# A nanobody against a helix and strand of Hcp1

The binder covers a patch made of a helix, a short loop and a neighboring beta strand on an Hcp1 family type VI secretion system effector from Ereboglobus. The helix displays leucine and phenylalanine side chains, while the strand offers backbone groups for hydrogen bonding.

Target sequence: MAFEAYLYIDGVRGDSTSAVAKNEVPAETSSAGPIEIQNYGLGIEMPLVENRSATGAVTVGRANFEDFETAKNLDISTSALLFFCLSGKHIPFAVVKVYRAVADDDSSKPTLYMEIKYQSVVITEVSVSGSGDEMPTETLKFNYGSVEYKYYKTDAKTGKSNNQLAIFSWDRGANTGTKS

Starting nanobody: QVQLQESGGGTVQPGGSLKLSCSAAPETFSRFLVMGWFRQAPGQEREFVAGILLSSDETYYADSVKGRFTISRDNAMNAVYLQMNSVKAEDTAVYYCAAALRTGVFTLSREGLYWGQGTQVTVSS

A model of the two together, with the target as the first chain:
């Protein structure tokens, strides 16, 4: 089963021709066009204080959230990303949507599988590379103030959603979040 | 070493005009990917003003200066300019030129910018 991933950044147009990505633009990023991305991730770790108490309890710190990082091909979005990085522009929202593709003779649209919404975003790095006659590629990194992760359960046989979802959210500044 | 030389600062009346210049050695200037102007007023953080992508002449402006300031380049002079029109008291600041190099592989981050020494612009009646 193949997966397709798209990134929407408020104020940034993308080059994707995907019908589902163009038709299902998140409301929070209504001005964005879909950017095709090759990878994505959400990383969270809990640093521990080295000293243990006499009872063996461990003192925990604040959770560390990794900056978002993705690889993408160079496209129409690249100049906006460069200028947003240069200027330090505060971006209200960025959204990753991951679709589950249905293989073989199926004309069905891909099914939304996962969505990650970032809030209070600043582009921290844009790296561009190219070699020979190959299409240029780029790496994009951004910092965020809060994150919401949604998982959409899909039927293993049909690939279709049954509207069951699991949600996690976290506000890094307030050091609080929700689960459902 | 990358060295950026700003000039053109000074005192100007509200509603007036001023043109800032930022130059570098020809061999260094030809390697720039993007250049921009920032400013810092006393007690405030350095803020972005305008940028230009040297491959295409595409430009980008902070909302506070859009329509009043114009960034441009002159390859013969190895320089980038900031034309400041209809200036306001709020435009009083030290103005800094900034640049990122274009290499075979590059990373643009604000930490990696090269900076000029700054030039003072004072808007006073």
């Amino acid at each position: 089963m193949a997966f397709e991933a798209y990134l929407y950044i408020d104020g940034v147009r993308g080059d994707s021709t995907s019908a589902v990505a163009k038709n299902e633009v998140p409301a929070e990023t209504s001005s964005a066009g879909p950017i095709e991305i090759q990878n994505y991730g959400l990383g969270i770790e809990m640093p521990l204080v080295e000293n243990r108490s006499a009872t063996g309890a461990v003192t925990v710190g604040r959770a560390n959230f990794e900056d978002f990082e993705t690889a993408k091909n160079l496209d129409i979005s690249t100049s906006a990303l460069l200028f947003f990085c240069l200027s330090g522009k505060h971006i209200p929202f960025a959204v990753v949507k991951v679709y589950r593709a249905v293989a073989d003779d199926d004309s069905s649209k891909p099914t939304l599988y996962m969505e990650i919404k970032y809030q209070s975003v600043v582009i921290t790095e844009v790296s561009v590379s190219g070699s020979g006659d190959e299409m240029p590629t780029e790496t994009l990194k951004f910092n965020y103030g809060s994150v919401e992760y949604k998982y959409y359960k899909t039927d293993a046989k049909t690939g279709k959603s049954n509207n069951q979802l699991a949600i996690f959210s976290w506000d890094r500044g307030a050091n609080t979040g929700t689960k459902s | 070493q990358v060295q950026l030389q700003e000039s053109g600062g000074g005192t100007v009346q509200p509603g007036g005009s001023l043109k800032l210049s930022c130059s570098a050695a020809p061999e260094t200037f030809s390697r720039f990917l993007v250049m921009g102007w920032f400013r810092q007023a006393p007690g405030q953080e350095r803020e972005f003003v305008a940028g230009i992508l040297l491959s295409s002449d595409e430009t980008y402006y902070a909302d506070s200066v859009k329509g009043r300031f114009t960034i441009s380049r002159d390859n013969a002079m190895n320089a980038v300019y900031l034309q400041m029109n209809s200036v306001k008291a709020e435009d009083t600041a030290v103005y800094y030129c900034a640049a990122a190099l274009r290499t075979g592989v590059f990373t643009l981050s604000r930490e990696g910018l090269y900076w000029g020494q700054g030039t003072q612009v004072t808007v006073s009646s």

All structures and outcomes here are computed predictions, unverified by experiment. Numbering runs sequentially along each chain, without an antibody scheme.

At the start, the binder's CDR2 residues Leu53, Glu58 and Tyr60 surround Phe83 of the target helix. Framework residues Phe38 and Phe48, with CDR3 Leu113, meet target Leu86. Binder residues 105 to 108, also in CDR3, follow the target strand. Each mutant is compared with the parent sequence, meaning the best design so far.

## CDR3 at the strand, and CDR1

What happens when binder valine 105 changes to glycine in CDR3?

Result: The mutation is predicted to stabilize the complex. Val105 rests against target Ser129, whereas glycine only grazes Val128. The gains lie elsewhere: binder Phe106 adds contacts with target Val126 and Ser127, and binder Leu53 reaches target Ser79. Glycine's flexible backbone may let the neighboring ring settle against the strand. This mutant becomes the parent sequence.

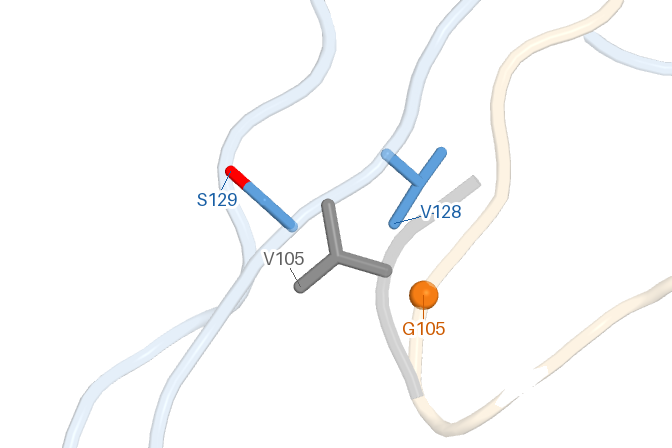
Binder valine 105 to glycine, with the old residue in gray, the new in orange, and target Val128 and Ser129 in blue. These views use one predicted model apiece and draw its polar contacts as dashes; only those that persist from model to model count as bonds in the text.

What is the effect of phenylalanine 32 to leucine in the binder's CDR1?

Result: Predicted stability is about the same. Neither side chain keeps a steady contact with the target, which probably explains why trading a ring for a smaller hydrophobic group matters little. The parent sequence keeps Phe32.

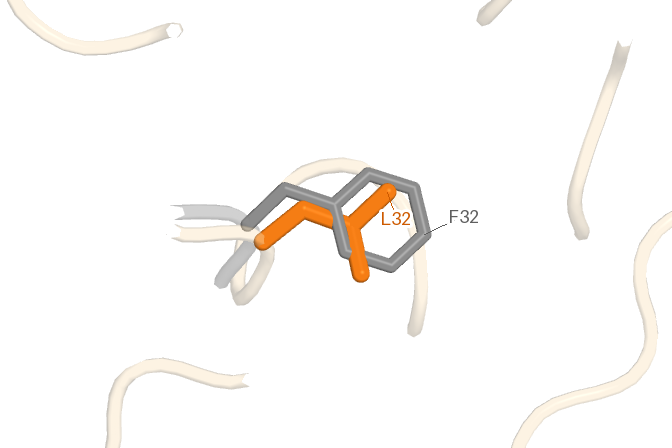
Binder phenylalanine 32 to leucine, with no target residue near enough to draw.

## CDR2 and CDR3 over the helix

How does the binder fare with glycine 51 to serine in CDR2 and arginine 110 to glutamine in CDR3?

Result: This pair is predicted to destabilize the complex greatly and is dropped. In the parent sequence, Gly51 lightly touches target Phe83 and Leu86, while Arg110 lies against Leu86 and hydrogen bonds to its backbone. The mutant cannot be placed reliably on the target. Serine may crowd the interface, or the shorter glutamine may miss the helix backbone, but their effects cannot be separated.

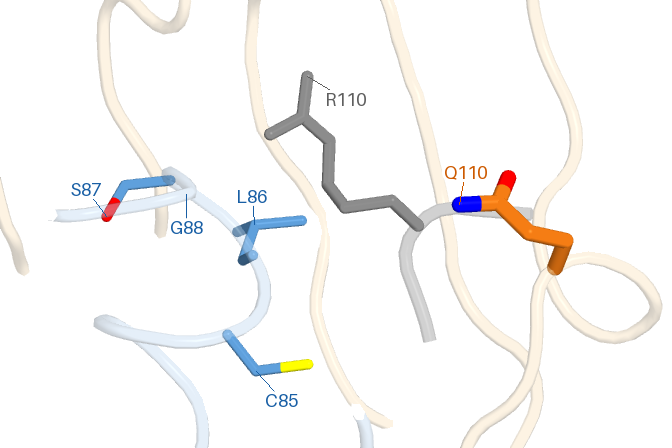
Binder arginine 110 to glutamine, overlaid on the parent's pose beside target Cys85, Leu86, Ser87 and Gly88.

What follows from changing binder isoleucine 52 to valine in CDR2?

Result: The complex is predicted to be about as stable as before. Both residues make only glancing contact with target Phe83. Valine keeps isoleucine's branched, hydrophobic character, and the missing carbon appears to contribute little. Ile52 stays.

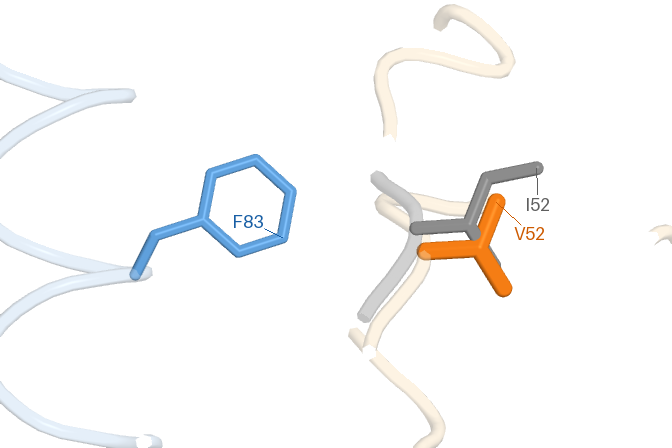
Binder isoleucine 52 to valine, next to target Phe83.

What if the binder combines tyrosine 60 to valine in CDR2 with arginine 110 to lysine in CDR3?

Result: Strong destabilization is predicted, and neither mutation is kept. Tyr60 spans target Phe83, Phe84 and Ser87 in the parent sequence, and Arg110 holds target Leu86. No dependable arrangement emerges for the mutant. Valine lacks the broad aromatic face, while lysine keeps arginine's charge but changes its hydrogen bonding geometry. Either could contribute.

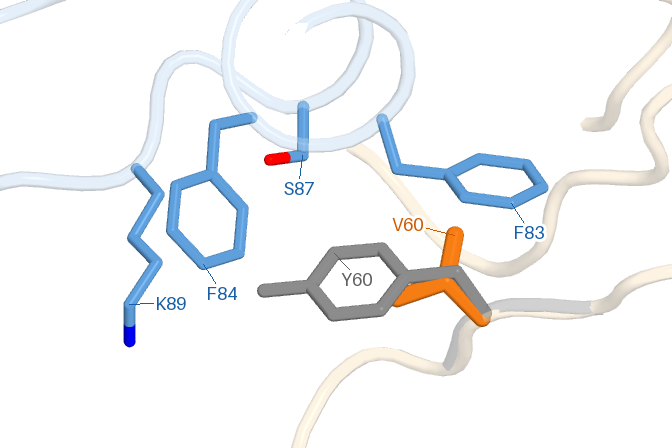
Binder tyrosine 60 to valine, overlaid on the parent's pose near target Phe83, Phe84, Ser87 and Lys89.

## Between helix and strand

How does the complex respond to leucine 108 to asparagine in the binder's CDR3?

Result: The mutation leaves predicted stability essentially unchanged. The contacts, however, shift. Leu108 nestles against target Leu82, Cys85 and Leu86 and forms a backbone hydrogen bond with Val126. Asn108 instead contacts target Thr124 and pairs with its backbone.

Binder Gly104 takes over the backbone bond to target Val128 from Phe106, which leaves target Val126 and Ser127 and meets Cys85. Binder Leu33 also gains contact with target Leu82. The loop seems to slide along the strand, with Phe106 perhaps replacing the lost hydrophobic contact. The parent sequence retains Leu108.

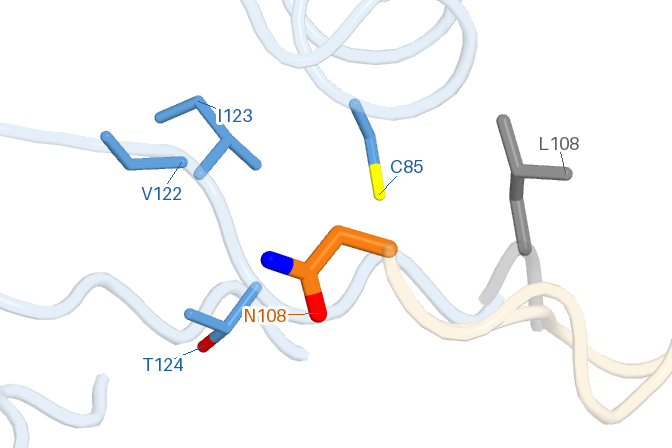
Binder leucine 108 to asparagine, with the parent overlaid on the new pose near target Cys85, Val122, Ile123 and Thr124.

## The helix face and its surroundings

What does isoleucine 52 to proline do in the binder's CDR2?

Result: It is predicted to destabilize the complex severely and is discarded. Ile52 only brushes target Phe83, yet the mutant has no convincing placement. Since valine is tolerated here, the likelier cause lies in the backbone: proline restricts its angles and removes an amide hydrogen, which could distort CDR2.

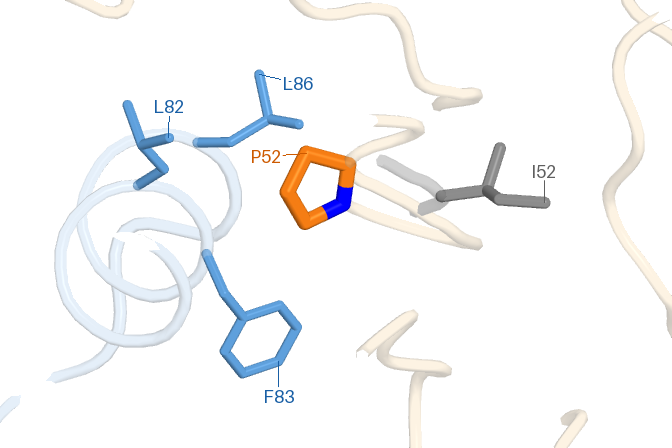
Binder isoleucine 52 to proline, with target Leu82, Phe83 and Leu86.

What comes of changing binder valine 34 to tryptophan in CDR1?

Result: A large loss of stability is predicted, so Val34 remains. Valine sits just within reach of target Phe83 and Leu86, and with tryptophan the binder's position becomes uncertain. The bulky double ring probably does not fit. A light contact need not mean there is space to fill.

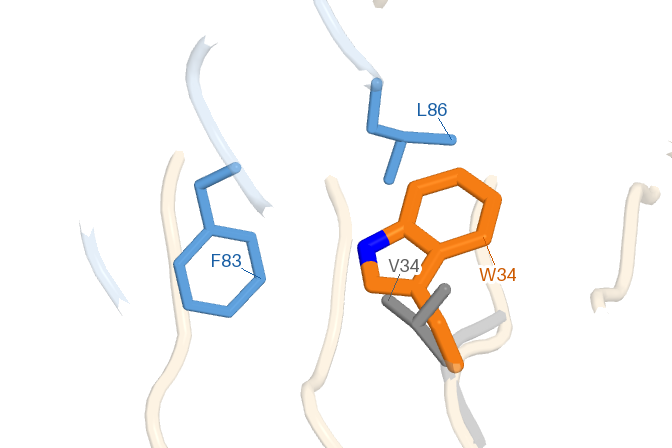
Binder valine 34 to tryptophan, overlaid on the parent's pose beside target Phe83 and Leu86.

How does tyrosine 60 to isoleucine in the binder's CDR2 affect the complex?

Result: This mutation is predicted to destabilize it greatly and is not kept. The tyrosine ring covers target Phe83, Phe84 and Ser87, whereas no trustworthy contacts can be assigned to isoleucine. Hydrophobicity alone appears insufficient, perhaps because a short, branched chain cannot reach across these phenylalanines as a flat ring does.

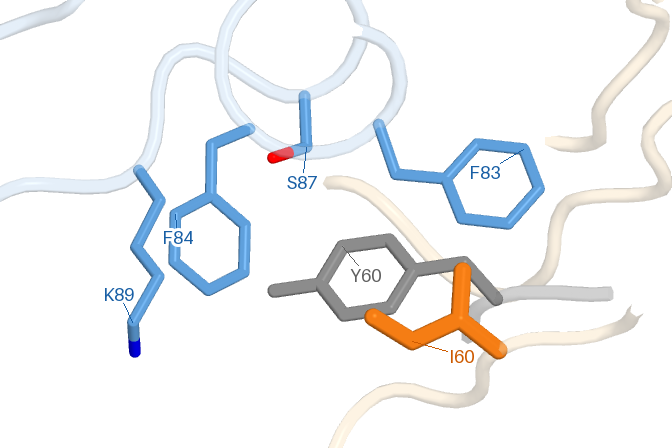
Binder tyrosine 60 to isoleucine, with target Phe83, Phe84, Ser87 and Lys89.

What happens with glycine 112 to serine in the binder's CDR3?

Result: The prediction is neutral for stability. Neither residue steadily engages the target. Elsewhere, binder Leu33 gains contact with target Leu82 and binder Ser109 with target Glu125, while binder Arg110 loses its packing against target Leu86. These changes may offset one another. Serine is not carried forward.

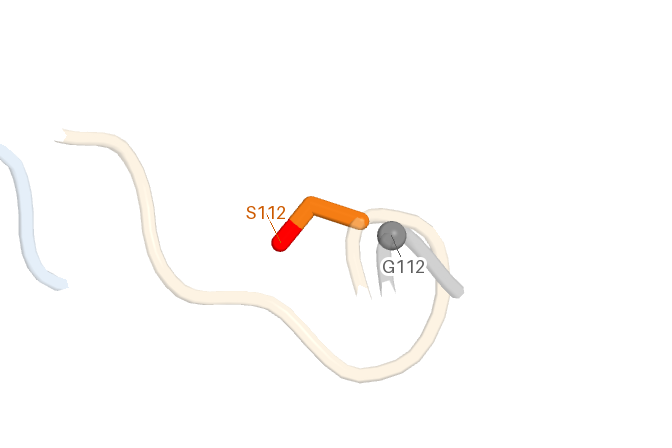
Binder glycine 112 to serine, with no target residue close enough to show.

What does binder tyrosine 60 to valine do by itself?

Result: Alone, it is predicted to destabilize the complex sharply, and Tyr60 stays. Without the ring over target Phe83, Phe84 and Ser87, the binder again lacks a reliable placement. This mutation is enough to account for the earlier loss alongside Lys110, leaving lysine's own effect unknown.

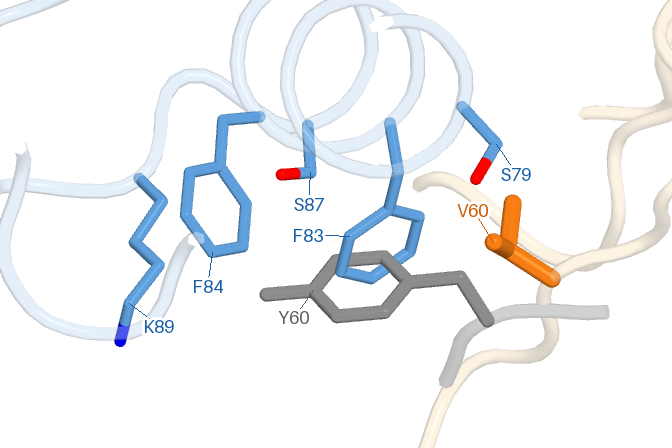
Binder tyrosine 60 to valine, with target Ser79, Phe83, Phe84, Ser87 and Lys89.

What if binder tyrosine 60 to glutamate accompanies leucine 108 to isoleucine?

Result: The complex is predicted to be far less stable, and both mutations are dropped. The original residues both lie against the target helix, but the mutant's contacts are unresolved. Putting a charge beside target Phe83 and Phe84 is a plausible cause, consistent with the other losses of the ring. Isoleucine's different branching near target Leu82 and Cys85 cannot be judged separately.

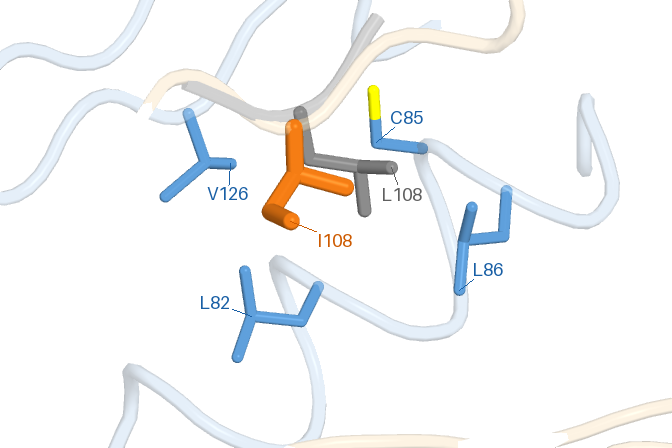
Binder leucine 108 to isoleucine, with target Leu82, Cys85, Leu86 and Val126.

How do glycine 51 to leucine and leucine 108 to methionine act together in the binder?

Result: They are predicted to destabilize the complex heavily, so the parent sequence stands. No clear binding arrangement is found. Leucine adds bulk where Gly51 approaches target Phe83 and Leu86, and methionine brings a more flexible chain to the spot between helix and strand. Crowding at position 51 would fit the earlier serine mutant, though neither pair isolates it.

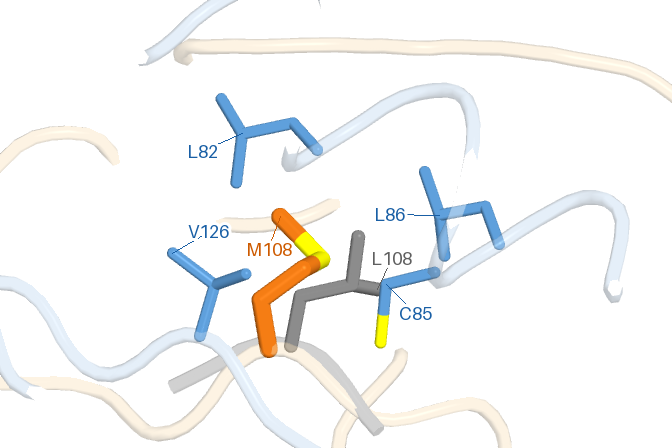
Binder leucine 108 to methionine, with target Leu82, Cys85, Leu86 and Val126.

What is the effect of binder glycine 51 to isoleucine alone?

Result: Severe destabilization is predicted, and glycine is retained. Gly51 skims target Phe83 and Leu86 without a side chain, while the isoleucine mutant cannot be positioned with confidence. There may simply be no room for a larger residue between the nanobody and the helix.

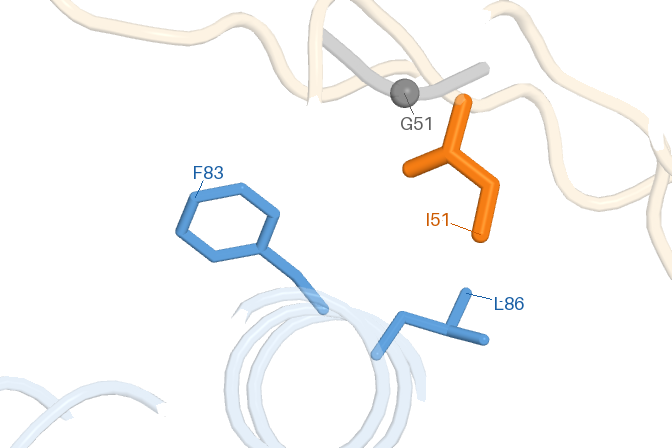
Binder glycine 51 to isoleucine, facing target Phe83 and Leu86.

What happens when glycine 51 to isoleucine is joined by leucine 53 to valine in the binder's CDR2?

Result: This combination is also predicted to destabilize the complex greatly and is set aside. Leu53 contacts target Ser79 and Phe83 in the parent sequence, and the mutant's placement is uncertain. Shortening this nearby side chain does not rescue Ile51, which is sufficient for a large loss and masks any effect of valine.

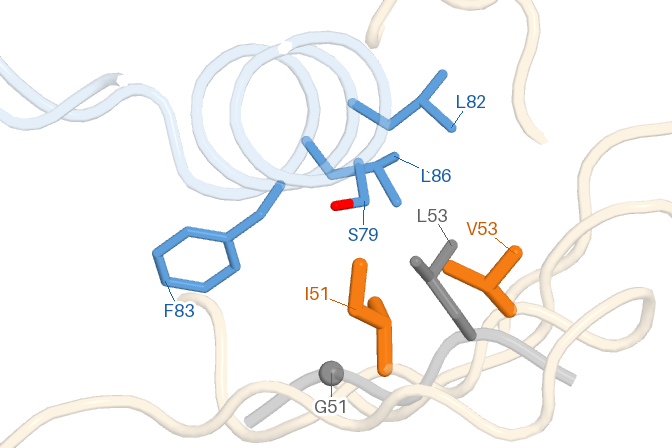
Binder glycine 51 to isoleucine and leucine 53 to valine, with target Ser79, Leu82, Phe83 and Leu86.

## CDR1 and CDR3 at the rim

How does the binder fare with leucine 33 to phenylalanine in CDR1 and glycine 112 to asparagine in CDR3?

Result: Together they are predicted to stabilize the complex, and both enter the parent sequence. Phe33, like leucine, only grazes target Leu82, and position 112 still has no steady target contact. Binder Phe106 even loses its packing against target Val126 and Ser127. The contacts do not explain the gain, and neither mutation can be credited alone.

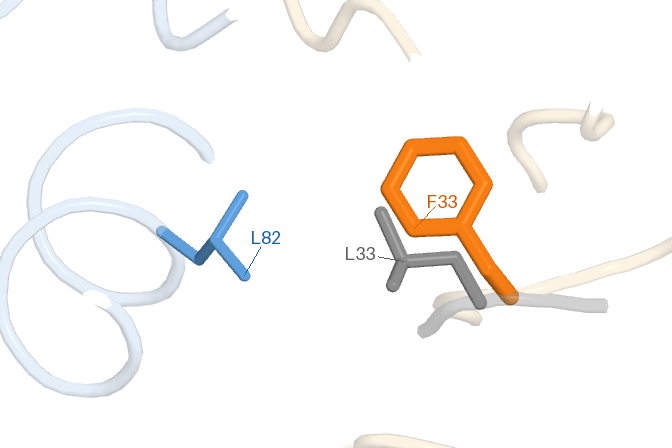
Binder leucine 33 to phenylalanine, beside target Leu82.

## The whole interface

The best design carries valine 105 to glycine, leucine 33 to phenylalanine and glycine 112 to asparagine. Its complex is predicted to be far more stable than the starting one, with moderate confidence in the modelled interface.

Final nanobody: QVQLQESGGGTVQPGGSLKLSCSAAPETFSRFFVMGWFRQAPGQEREFVAGILLSSDETYYADSVKGRFTISRDNAMNAVYLQMNSVKAEDTAVYYCAAALRTGGFTLSRENLYWGQGTQVTVSS

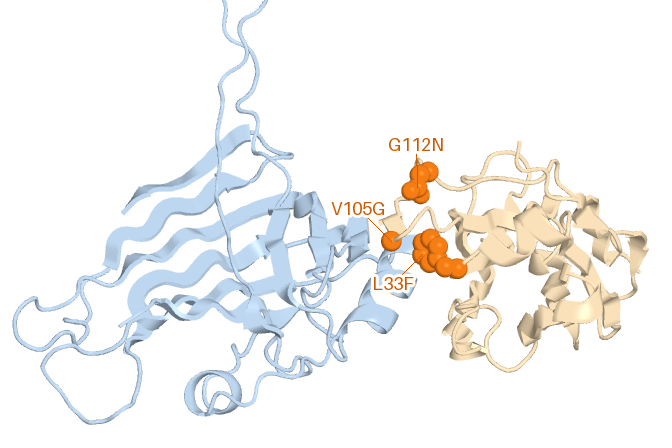
The final complex, with the target pale blue, the binder pale orange, and side chains that differ from the start as orange spheres.

Over the helix, the predictions favor a close hydrophobic cover. Binder Tyr60 spans target Phe83 and Phe84, Leu53 meets Leu82 and Phe83, and Glu58 hydrogen bonds to Ser79. Binder Phe38, Phe48, Arg110 and Leu113 surround target Leu86, although none is tested alone.

Along the strand, they favor backbone pairing, from binder Phe106 to target Val128 and binder Leu108 to target Val126, supported by a hydrogen bond from Thr107 to target Ser127. Glycine is preferred to valine at binder position 105, and position 108 accepts asparagine with a shifted pairing. At the rim, Phe33 and Asn112 are favored as a pair.

The clearest predicted preferences are to keep the binder's aromatic Tyr60, tiny Gly51, compact Val34, and isoleucine or valine at 52, and to avoid short branched chains at 60, bulk at 51 or 34, and proline at 52.